# Editing a minibinder against a nicotinate-nucleotide adenylyltransferase

The binder covers a broad surface of its target, a probable nicotinate-nucleotide adenylyltransferase from a Poribacteria bacterium. Strands there offer backbone hydrogen bonds, nonpolar side chains form patches beside them, and charged residues dot the surrounding helices and loops.

Target sequence: MGGTFNPPHIAHLICAEEVYELFKFDKALFIPCARPPHKNNNEIIDANHRYNMTILATEDNPHFEVSRIELDRPGRSYTIETVKELKQLYGSDVEIYWIVGADAILEMPSWKNIDKLLEICSFIGINRPGYDISYANEKILKKIHIVDVTNVDISSSDIRQRIRQGKSIKYLVPSSVESYIYENGLYK

Starting sequence of the 93-residue minibinder: EREFGLGSDDDFFTVVFYLRKEKNRQKARMFLLMSYFKVLIKRLKRRGKDASEYEELLKRYREAYKKEDDRLKELIPELKRIIEELEKEEEKN

Co-folded model of the target and the binder:
């Protein structure tokens, strides 16, 4: 399952770019999710807005792309199905890598179908302050590339709070995303 | 129902990084081993054991990785064997 991007922000872009360069990947594909089942839906805006903002955030980078694959899927979206569809789209010989944060790594043993997922794709775990991933499950650790990136303390929740308070979000998101947010009255 | 990708707004997800060139696949494989080796070293130190030789080895592997050294395919089996030795030591307490 893809990212929320509610809104997308500079830390998302920095992380994706640094991981792309570290491994010399061919492409980075941003996949906005339709609706996360464990999130409070009151704080998650319409998926088409999140998709549009993700396009705006990434359009000036030729090795970033945005996909509607999860948005266009009827019903619930499962990561295993997303991986299978991506292999059909780009070829069965591609090695697919997902970025996850340190908090997600610690919870991975409880994910539905995690053993099967680890067989069909790889993971890149972003090391973050406050999380000690050395305590993670050993089976998971053997399958995750632990990466240190430029750590910028930017969160979508803080951005949304700033907007409600009438505070500036300049430089926390790309200028095109900032404009889109104001033009559409988002997060008020 | 805990699904992959469920979390805070701050989780970072990009989905497709794909590798076709054998050279780049070797880099990814080596990085995976170094990442796990680093964790094993941290666990060894947490148990009060001397990890200094392993830390020096990791430093050397990191330098080879940064140079984009064509020798990575030769270093991968070597690091795998070292990791297996550390795993056996961890099992012994």
């Amino acid at each position: 399952m893809g990212g929320t991007f509610n809104p997308p922000h500079i830390a998302h872009l920095i992380c994706a770019e640094e991981v792309y360069e570290l491994f010399k990947f061919d492409k980075a594909l941003f996949i906005p999710c339709a609706r996360p089942p464990h999130k409070n839906n009151n704080e998650i805006i319409d998926a088409n807005h999140r998709y549009n903002m993700t396009i705006l955030a990434t359009e000036d980078n030729p090795h970033f792309e945005v996909s509607r694959i999860e948005l266009d899927r009827p019903g619930r979206s499962y990561t295993i199905e997303t991986v299978k569809e991506l292999k059909q789209l780009y070829g069965s010989d591609v090695e697919i890598y997902w970025i996850v944060g340190a908090d997600a790594i610690l919870e991975m043993p409880s994910w539905k179908n995690i053993d099967k997922l680890l067989e069909i794709c790889s993971f890149i775990g972003i090391n973050r302050p406050g999380y000690d991933i050395s305590y993670a499950n050993e089976k998971i650790l053997k399958k995750i590339h632990i990466v240190d990136v430029t750590n910028v303390d930017i969160s979508s929740s803080d951005i949304r709070q700033r907007i409600r308070q009438g505070k500036s979000i300049k430089y926390l998101v790309p200028s095109s995303v900032e404009s889109y947010i104001y033009e559409n009255g988002l997060y008020k | 129902e805990r699904e992959f990708g469920l979390g805070s707004d701050d989780d970072f997800f990009t989905v497709v990084f794909y590798l076709r060139k054998e050279k780049n696949r070797q880099k990814a494989r080596m990085f995976l081993l170094m990442s796990y080796f680093k964790v094993l070293i941290k666990r060894l130190k947490r148990r009060g054991k001397d990890a200094s030789e392993y830390e020096e080895l990791l430093k050397r592997y990191r330098e080879a990785y940064k140079k984009e050294d064509d020798r990575l395919k030769e270093l991968i089996p070597e690091l795998k064997r070292i990791i297996e030795e550390l795993e056996k030591e961890e099992e012994k307490n």

The binder's opening loop leads into a strand that pairs with the target's backbone at Leu29 and Tyr97. Its first helix then runs from target Phe23 past His145 to Tyr135. Nothing here is measured: all structures and effects on binding are computed. Each round edits the parent sequence, meaning the best design so far.

## Round 1: E1Y/L6M/D9E/R43P

The sequence containing E1Y/L6M/D9E/R43P is predicted to bind far more loosely and is dropped. In the parent, binder Glu1, Asp9 and Arg43 form salt bridges with target Arg76, Arg160 and Glu138 respectively, while Leu6 grazes target Met1. The variant cannot be placed reliably. Proline may disrupt the first helix, but the edits' effects cannot be separated.

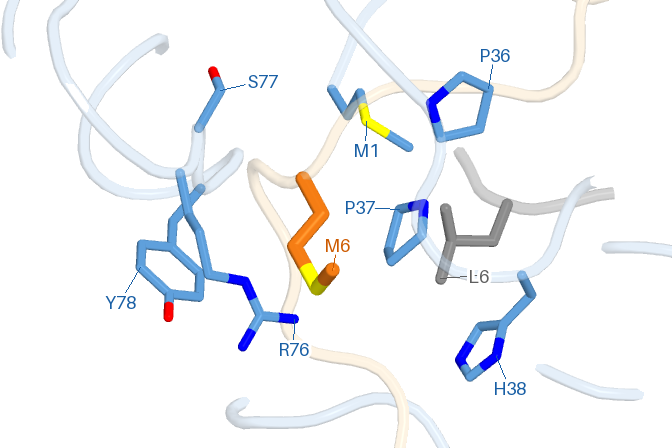
L6M laid onto the parent's pose, with the old side chain gray, the new one orange, and target residues including Met1, His38 and Arg76 blue. In every panel, a dashed line is a polar contact in that particular model; only those that persist from model to model count as bonds in the text.

## Round 2: F17M

With F17M, the binder is expected to bind less readily, so the parent stays. Binder Phe17 lies against target Val19, Tyr20, Phe25, Ala28 and Ile99. Methionine's contacts are uncertain, but a flexible chain probably fills this nonpolar pocket less well than an aromatic ring.

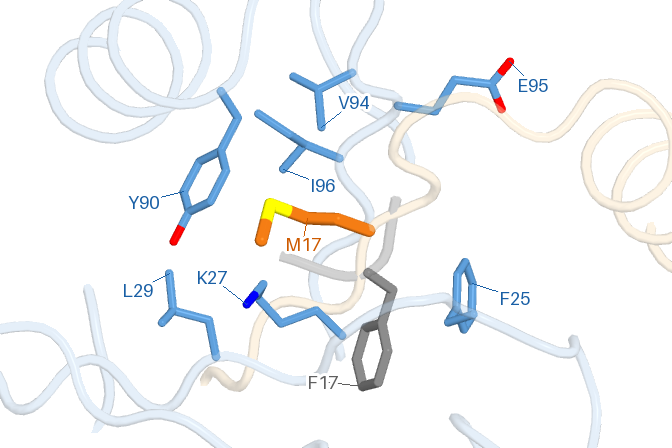
F17M, with target residues including Phe25, Lys27 and Leu29.

## Round 3: L32D

The binder with L32D falls far short of the parent sequence in predicted binding and is discarded. Binder Leu32 rests against target Lys143, Ile144 and His145. No dependable pose emerges for the variant; a likely cost is placing a charge where a nonpolar side chain sits shielded from water.

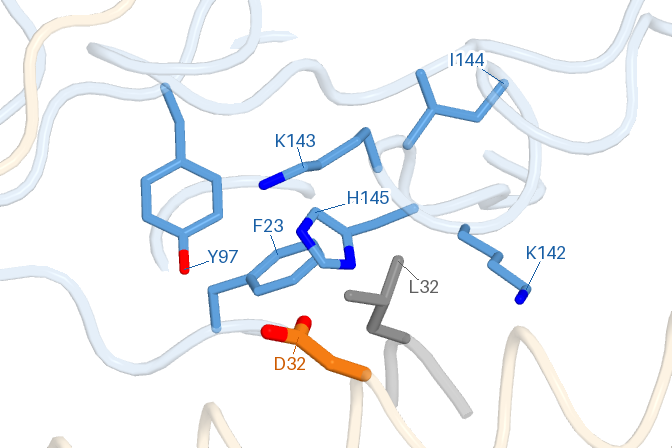
L32D, with target residues including Lys143, Ile144 and His145.

## Round 4: R46F

R46F makes the binder's computed binding worse and is not kept. Binder Arg46 forms a salt bridge with target Asp132, hydrogen-bonds to Ser134 and leans on Tyr135. The new arrangement is unresolved, but phenylalanine's side chain cannot form such bonds, suggesting that this site prefers a polar partner.

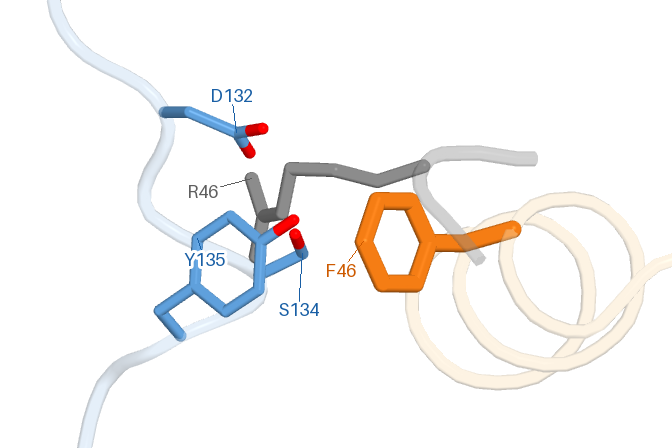
R46F, with target Asp132, Ser134 and Tyr135.

## Round 5: A28Y

A28Y yields a looser binder in the prediction, so alanine remains. Binder Ala28 nestles against target Phe23 and Tyr97, with its backbone hydrogen-bonded to target His145. The variant's placement is uncertain, but tyrosine plausibly needs more room than this close approach allows.

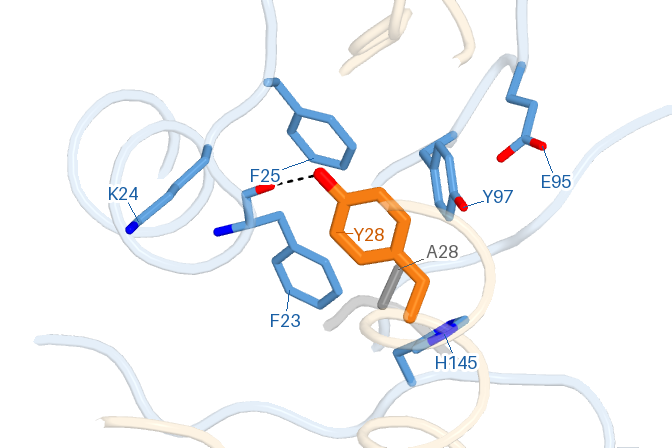
A28Y, with target residues including Phe23, Tyr97 and His145.

## Round 6: G5L/A28F/F31L/L32E

The sequence containing G5L/A28F/F31L/L32E is modelled as binding far more loosely and is set aside. In the parent, binder Gly5 only brushes the target, whereas Phe31 covers target Leu22, Phe23 and His145 through Val147. The new contacts cannot be assigned. Bulk at binder position 28 and charge at 32 echo earlier losses, though neither is isolated here.

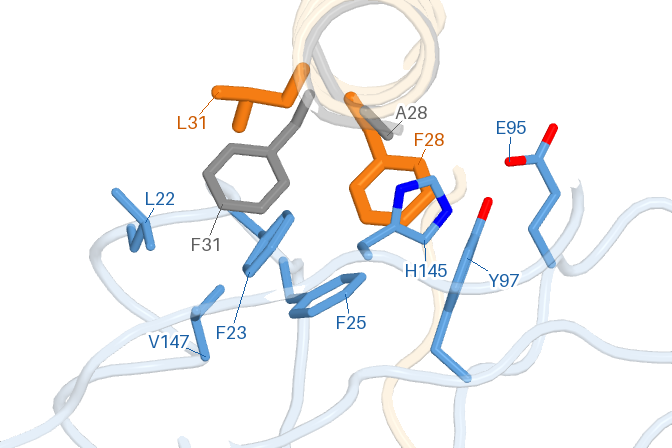
F31L and A28F, with target residues including Leu22, Phe23, Tyr97 and His145.

## Round 7: D9S

With D9S, the binder is predicted to bind about as before, and the parent is retained. Binder Asp9 pairs with target Arg160, while serine finds no lasting partner. Binder Asp11 gains hydrogen bonds to target Ser156, which may offset the lost salt bridge and some lost packing along the binder's helices.

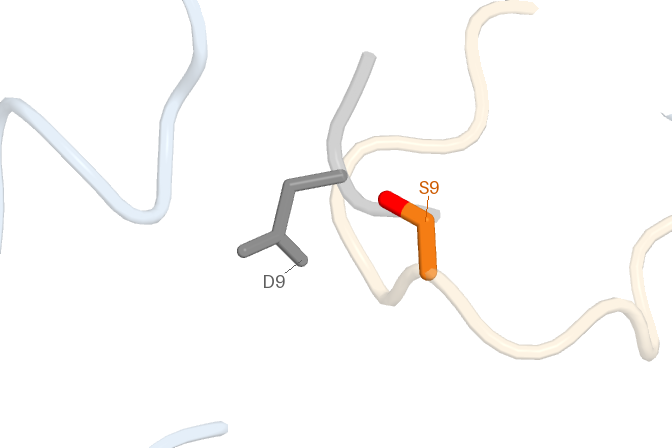
D9S, with the old binder laid onto the new pose and no target residue near enough to draw.

## Round 8: F12H

The binder with F12H roughly matches the parent sequence in computed binding and is not adopted. Binder Phe12 only skims target Ile99, Val100, Gly101 and Arg128, and histidine makes no persistent contact. There seems to be little to lose here.

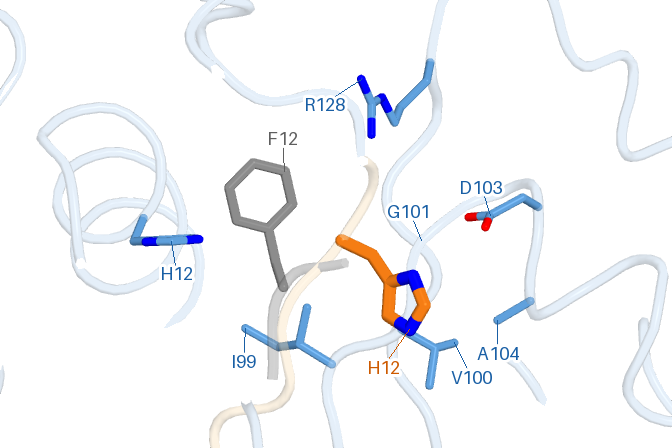
F12H, with target residues including His12, Ile99 and Arg128.

## Round 9: E1Q/L6E/R46D/E68K

E1Q/L6E/R46D/E68K makes little difference to predicted binding, so the parent stands. Binder residue 1 trades its salt bridge with target Arg76 for packing against Lys112, and binder Glu6 reaches target His38. Binder Lys68 puts a like charge beside target Lys24, replacing a salt bridge.

Binder Asp46 loses arginine's links to target Asp132 and Ser134 but hydrogen-bonds to Tyr135. That fits a polar preference at this position, although gains and losses among the edits may cancel.

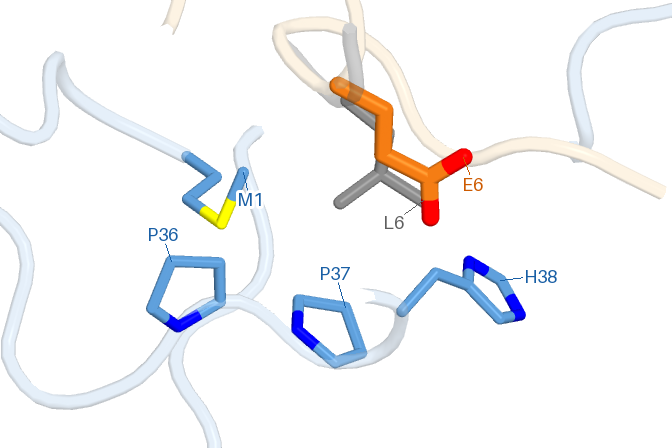
L6E, with target Met1, Pro36, Pro37 and His38.

## Round 10: R2K

R2K yields a binder computed to be about equivalent to the parent sequence, which stays. Lysine loses binder Arg2's packing against target Trp111 but keeps the backbone hydrogen bond to target Lys112, which needs no particular side chain. New contacts between binder Asp11 and target Ser156 may compensate.

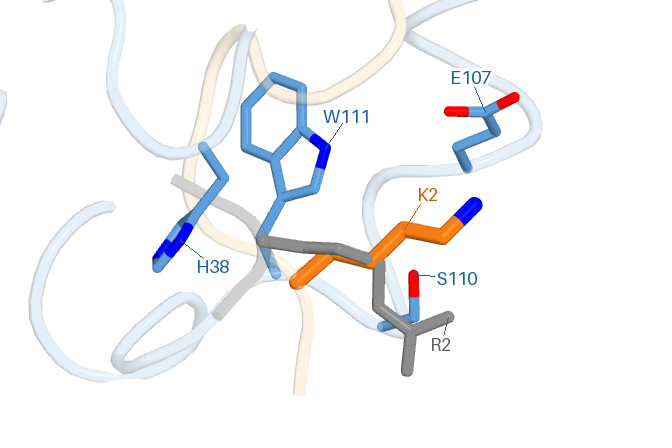
R2K, with target His38, Glu107, Ser110 and Trp111.

## Round 11: E3Q/F17L/V39L/R46V

The sequence containing E3Q/F17L/V39L/R46V is expected to bind more loosely and is dropped. In the parent, binder Glu3 hardly meets the target, while Val39 sits against target Ser134 and Leu141. The variant has no trustworthy pose. Losing the binder's ring at 17 or polar group at 46 could explain the result, as could enlarging residue 39.

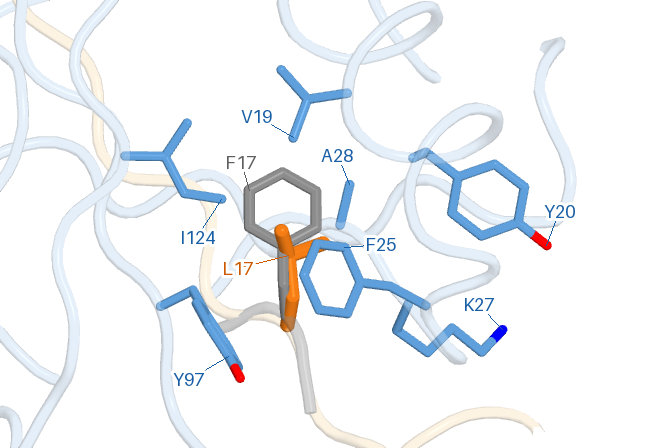
F17L, with target residues including Val19, Tyr20 and Phe25.

## Round 12: V39T

With V39T, the modelled binder engages the target less readily, so valine stays. Threonine has nearly the shape of binder Val39 but swaps a methyl for a hydroxyl. Its contacts are uncertain, yet the comparison suggests that the spot beside target Leu141 favors a nonpolar group.

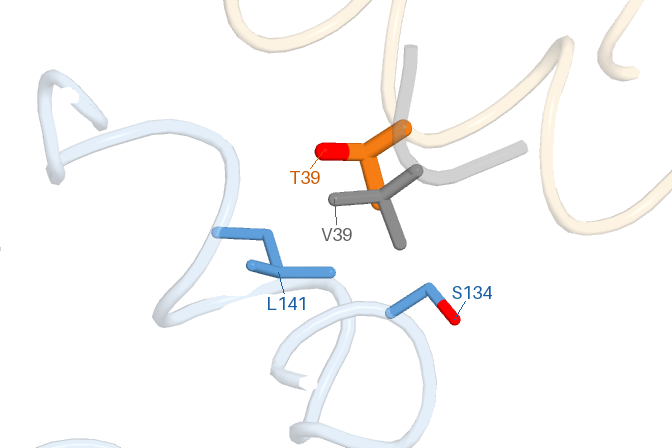
V39T, with target Ser134 and Leu141.

## Round 13: L32V

The binder with L32V underperforms the parent sequence in the prediction and is discarded. It cannot be positioned with confidence. Valine is shorter than leucine and less suited to a helix, so packing against target Lys143 through His145 probably takes reach and shape as well as nonpolar character.

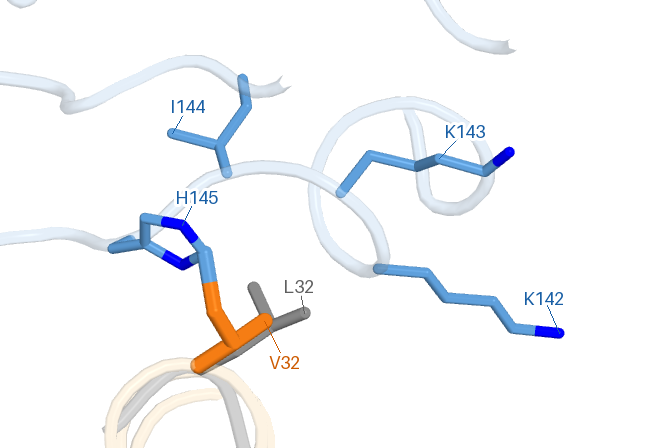
L32V, with target Lys142, Lys143, Ile144 and His145.

## Round 14: K27R

K27R makes the binder's predicted binding better and enters the parent sequence. Binder Lys27 grazes target Leu22, and arginine only lightly touches target Leu22 and Lys24. Elsewhere, binder Leu32 and Glu68 gain packing against target Lys142 and Lys24 respectively, while binder Lys42 loses contact with target Ser134. These small shifts do not clearly explain the gain.

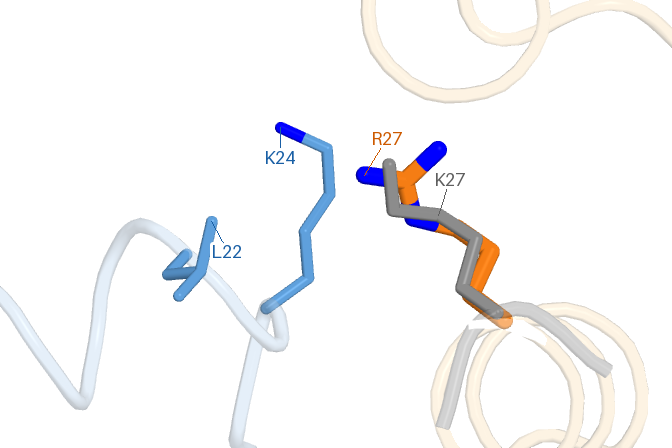
K27R, with target Leu22 and Lys24.

## Round 15: V15I

V15I, added to K27R, yields a tighter binder in the computation and is carried forward. Binder Val15 contacts target Ala16, Ala28 and Phe30. Isoleucine packs against target Ala16, Phe30 and Ile99, keeping the backbone hydrogen bond to Ile99. Its extra carbon probably fills this nonpolar space better. Nearby, binder Thr14 gains packing while binder Phe13 loses some.

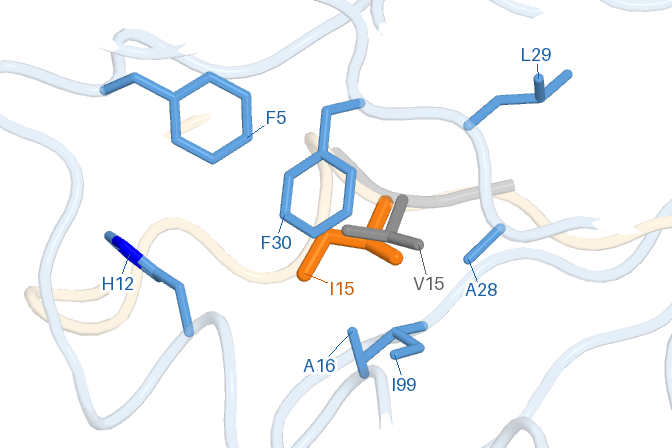
V15I, with target residues including Ala16, Phe30 and Ile99.

## Round 16: V39H

The sequence containing V39H is predicted to bind far more loosely, leaving the parent unchanged. Histidine touches target Ser134 and Leu141, as valine does. However, binder Ser35 loses a hydrogen bond to target Ile144, Tyr36 its packing against target Leu141, and Lys42 its salt bridge to target Asp132. The larger, more polar ring may unseat this stretch of helix.

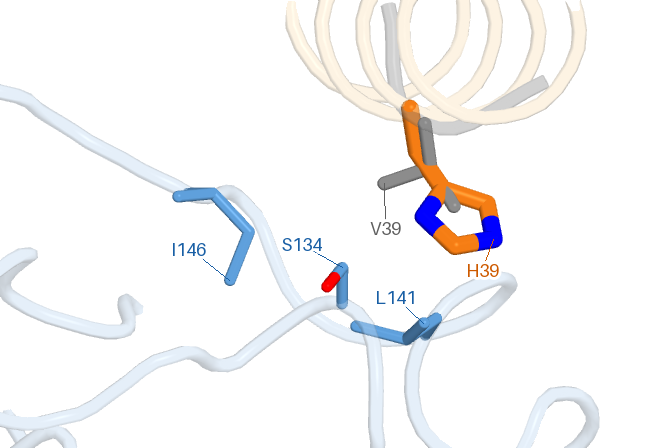
V39H, with target Ser134, Leu141 and Ile146.

## Round 17: F31V

With F31V, the binder is expected to bind less readily, and the edit is dropped. Valine keeps binder Phe31's contacts with target Leu22 and Phe23 but no longer reaches His145, Ile146 or Val147. Spanning the target's helix and strand seems to require a large side chain.

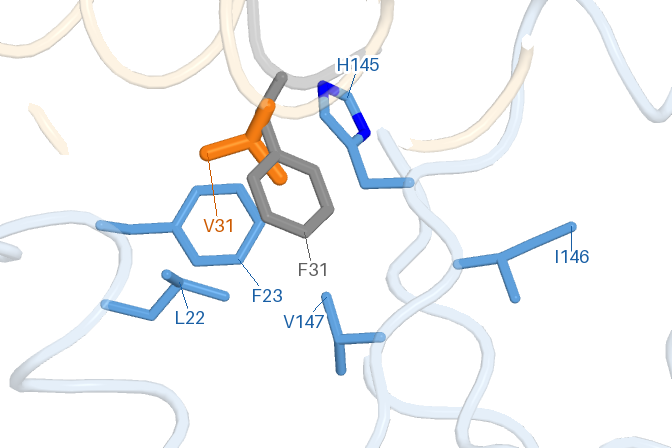
F31V, with target Leu22, Phe23, His145, Ile146 and Val147.

## Round 18: F12M/V16A/R25K/F31W

The binder with F12M/V16A/R25K/F31W is predicted to outbind the parent sequence and replaces it. Binder Met12 keeps contact with target His12 but loses Cys15 and Ile99. Binder Ala16 retains its backbone bond to target Leu29 and packing against Trp98, giving up Ile31. Binder Lys25 still touches target Glu95, without arginine's salt bridge.

Binder Trp31 spans target Leu22, Phe23 and His145, and trades packing against Ile146 and Val147 for a hydrogen bond to the Ile146 backbone. Tryptophan's ring NH offers a donor that phenylalanine lacks, a plausible benefit, but no single edit can be credited.

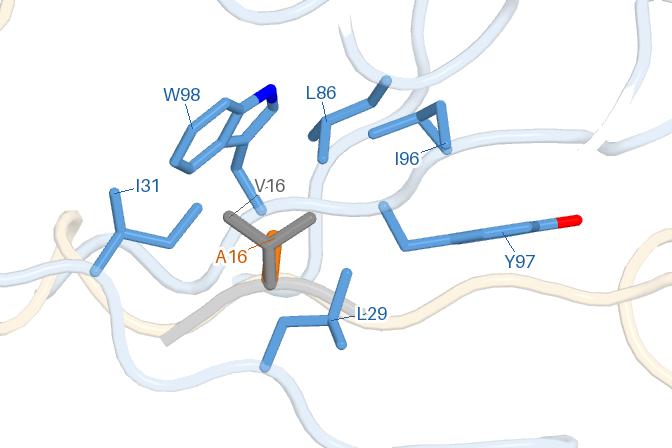
V16A, with target residues including Leu29, Ile31 and Trp98.

## The resulting design

The best design carries F12M/V15I/V16A/R25K/K27R/F31W. It is predicted to bind far better than the start, with a confidently modelled interface.

Final sequence: EREFGLGSDDDMFTIAFYLRKEKNKQRARMWLLMSYFKVLIKRLKRRGKDASEYEELLKRYREAYKKEDDRLKELIPELKRIIEELEKEEEKN

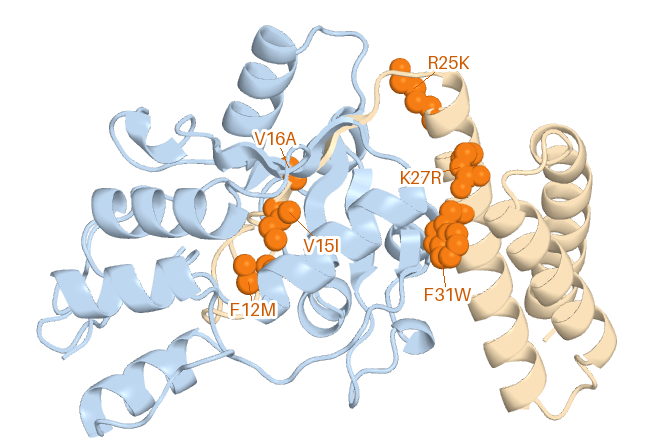
The final complex, with the target pale blue, the binder pale orange and side chains that differ from the start as orange spheres.

## What this target wants

The predictions favor an interface carried by the binder's strand and first helix. On the strand, they favor backbone pairing with the target, supported by nonpolar Ile15 and aromatic Phe17. On the helix, they favor small Ala28, a large aromatic at 31, and nonpolar Leu32 and Val39. Arginine is preferred to lysine at binder position 27, for unclear reasons, and position 46 appears to suit a hydrogen-bonding side chain.

Binder loop positions 2, 9 and 12 tolerate the single edits tried. The changes to avoid, according to the predictions, are removing the ring at 17, adding bulk at 28, shrinking 31, shortening or charging 32, adding polarity at 39, and probably putting proline in the first helix.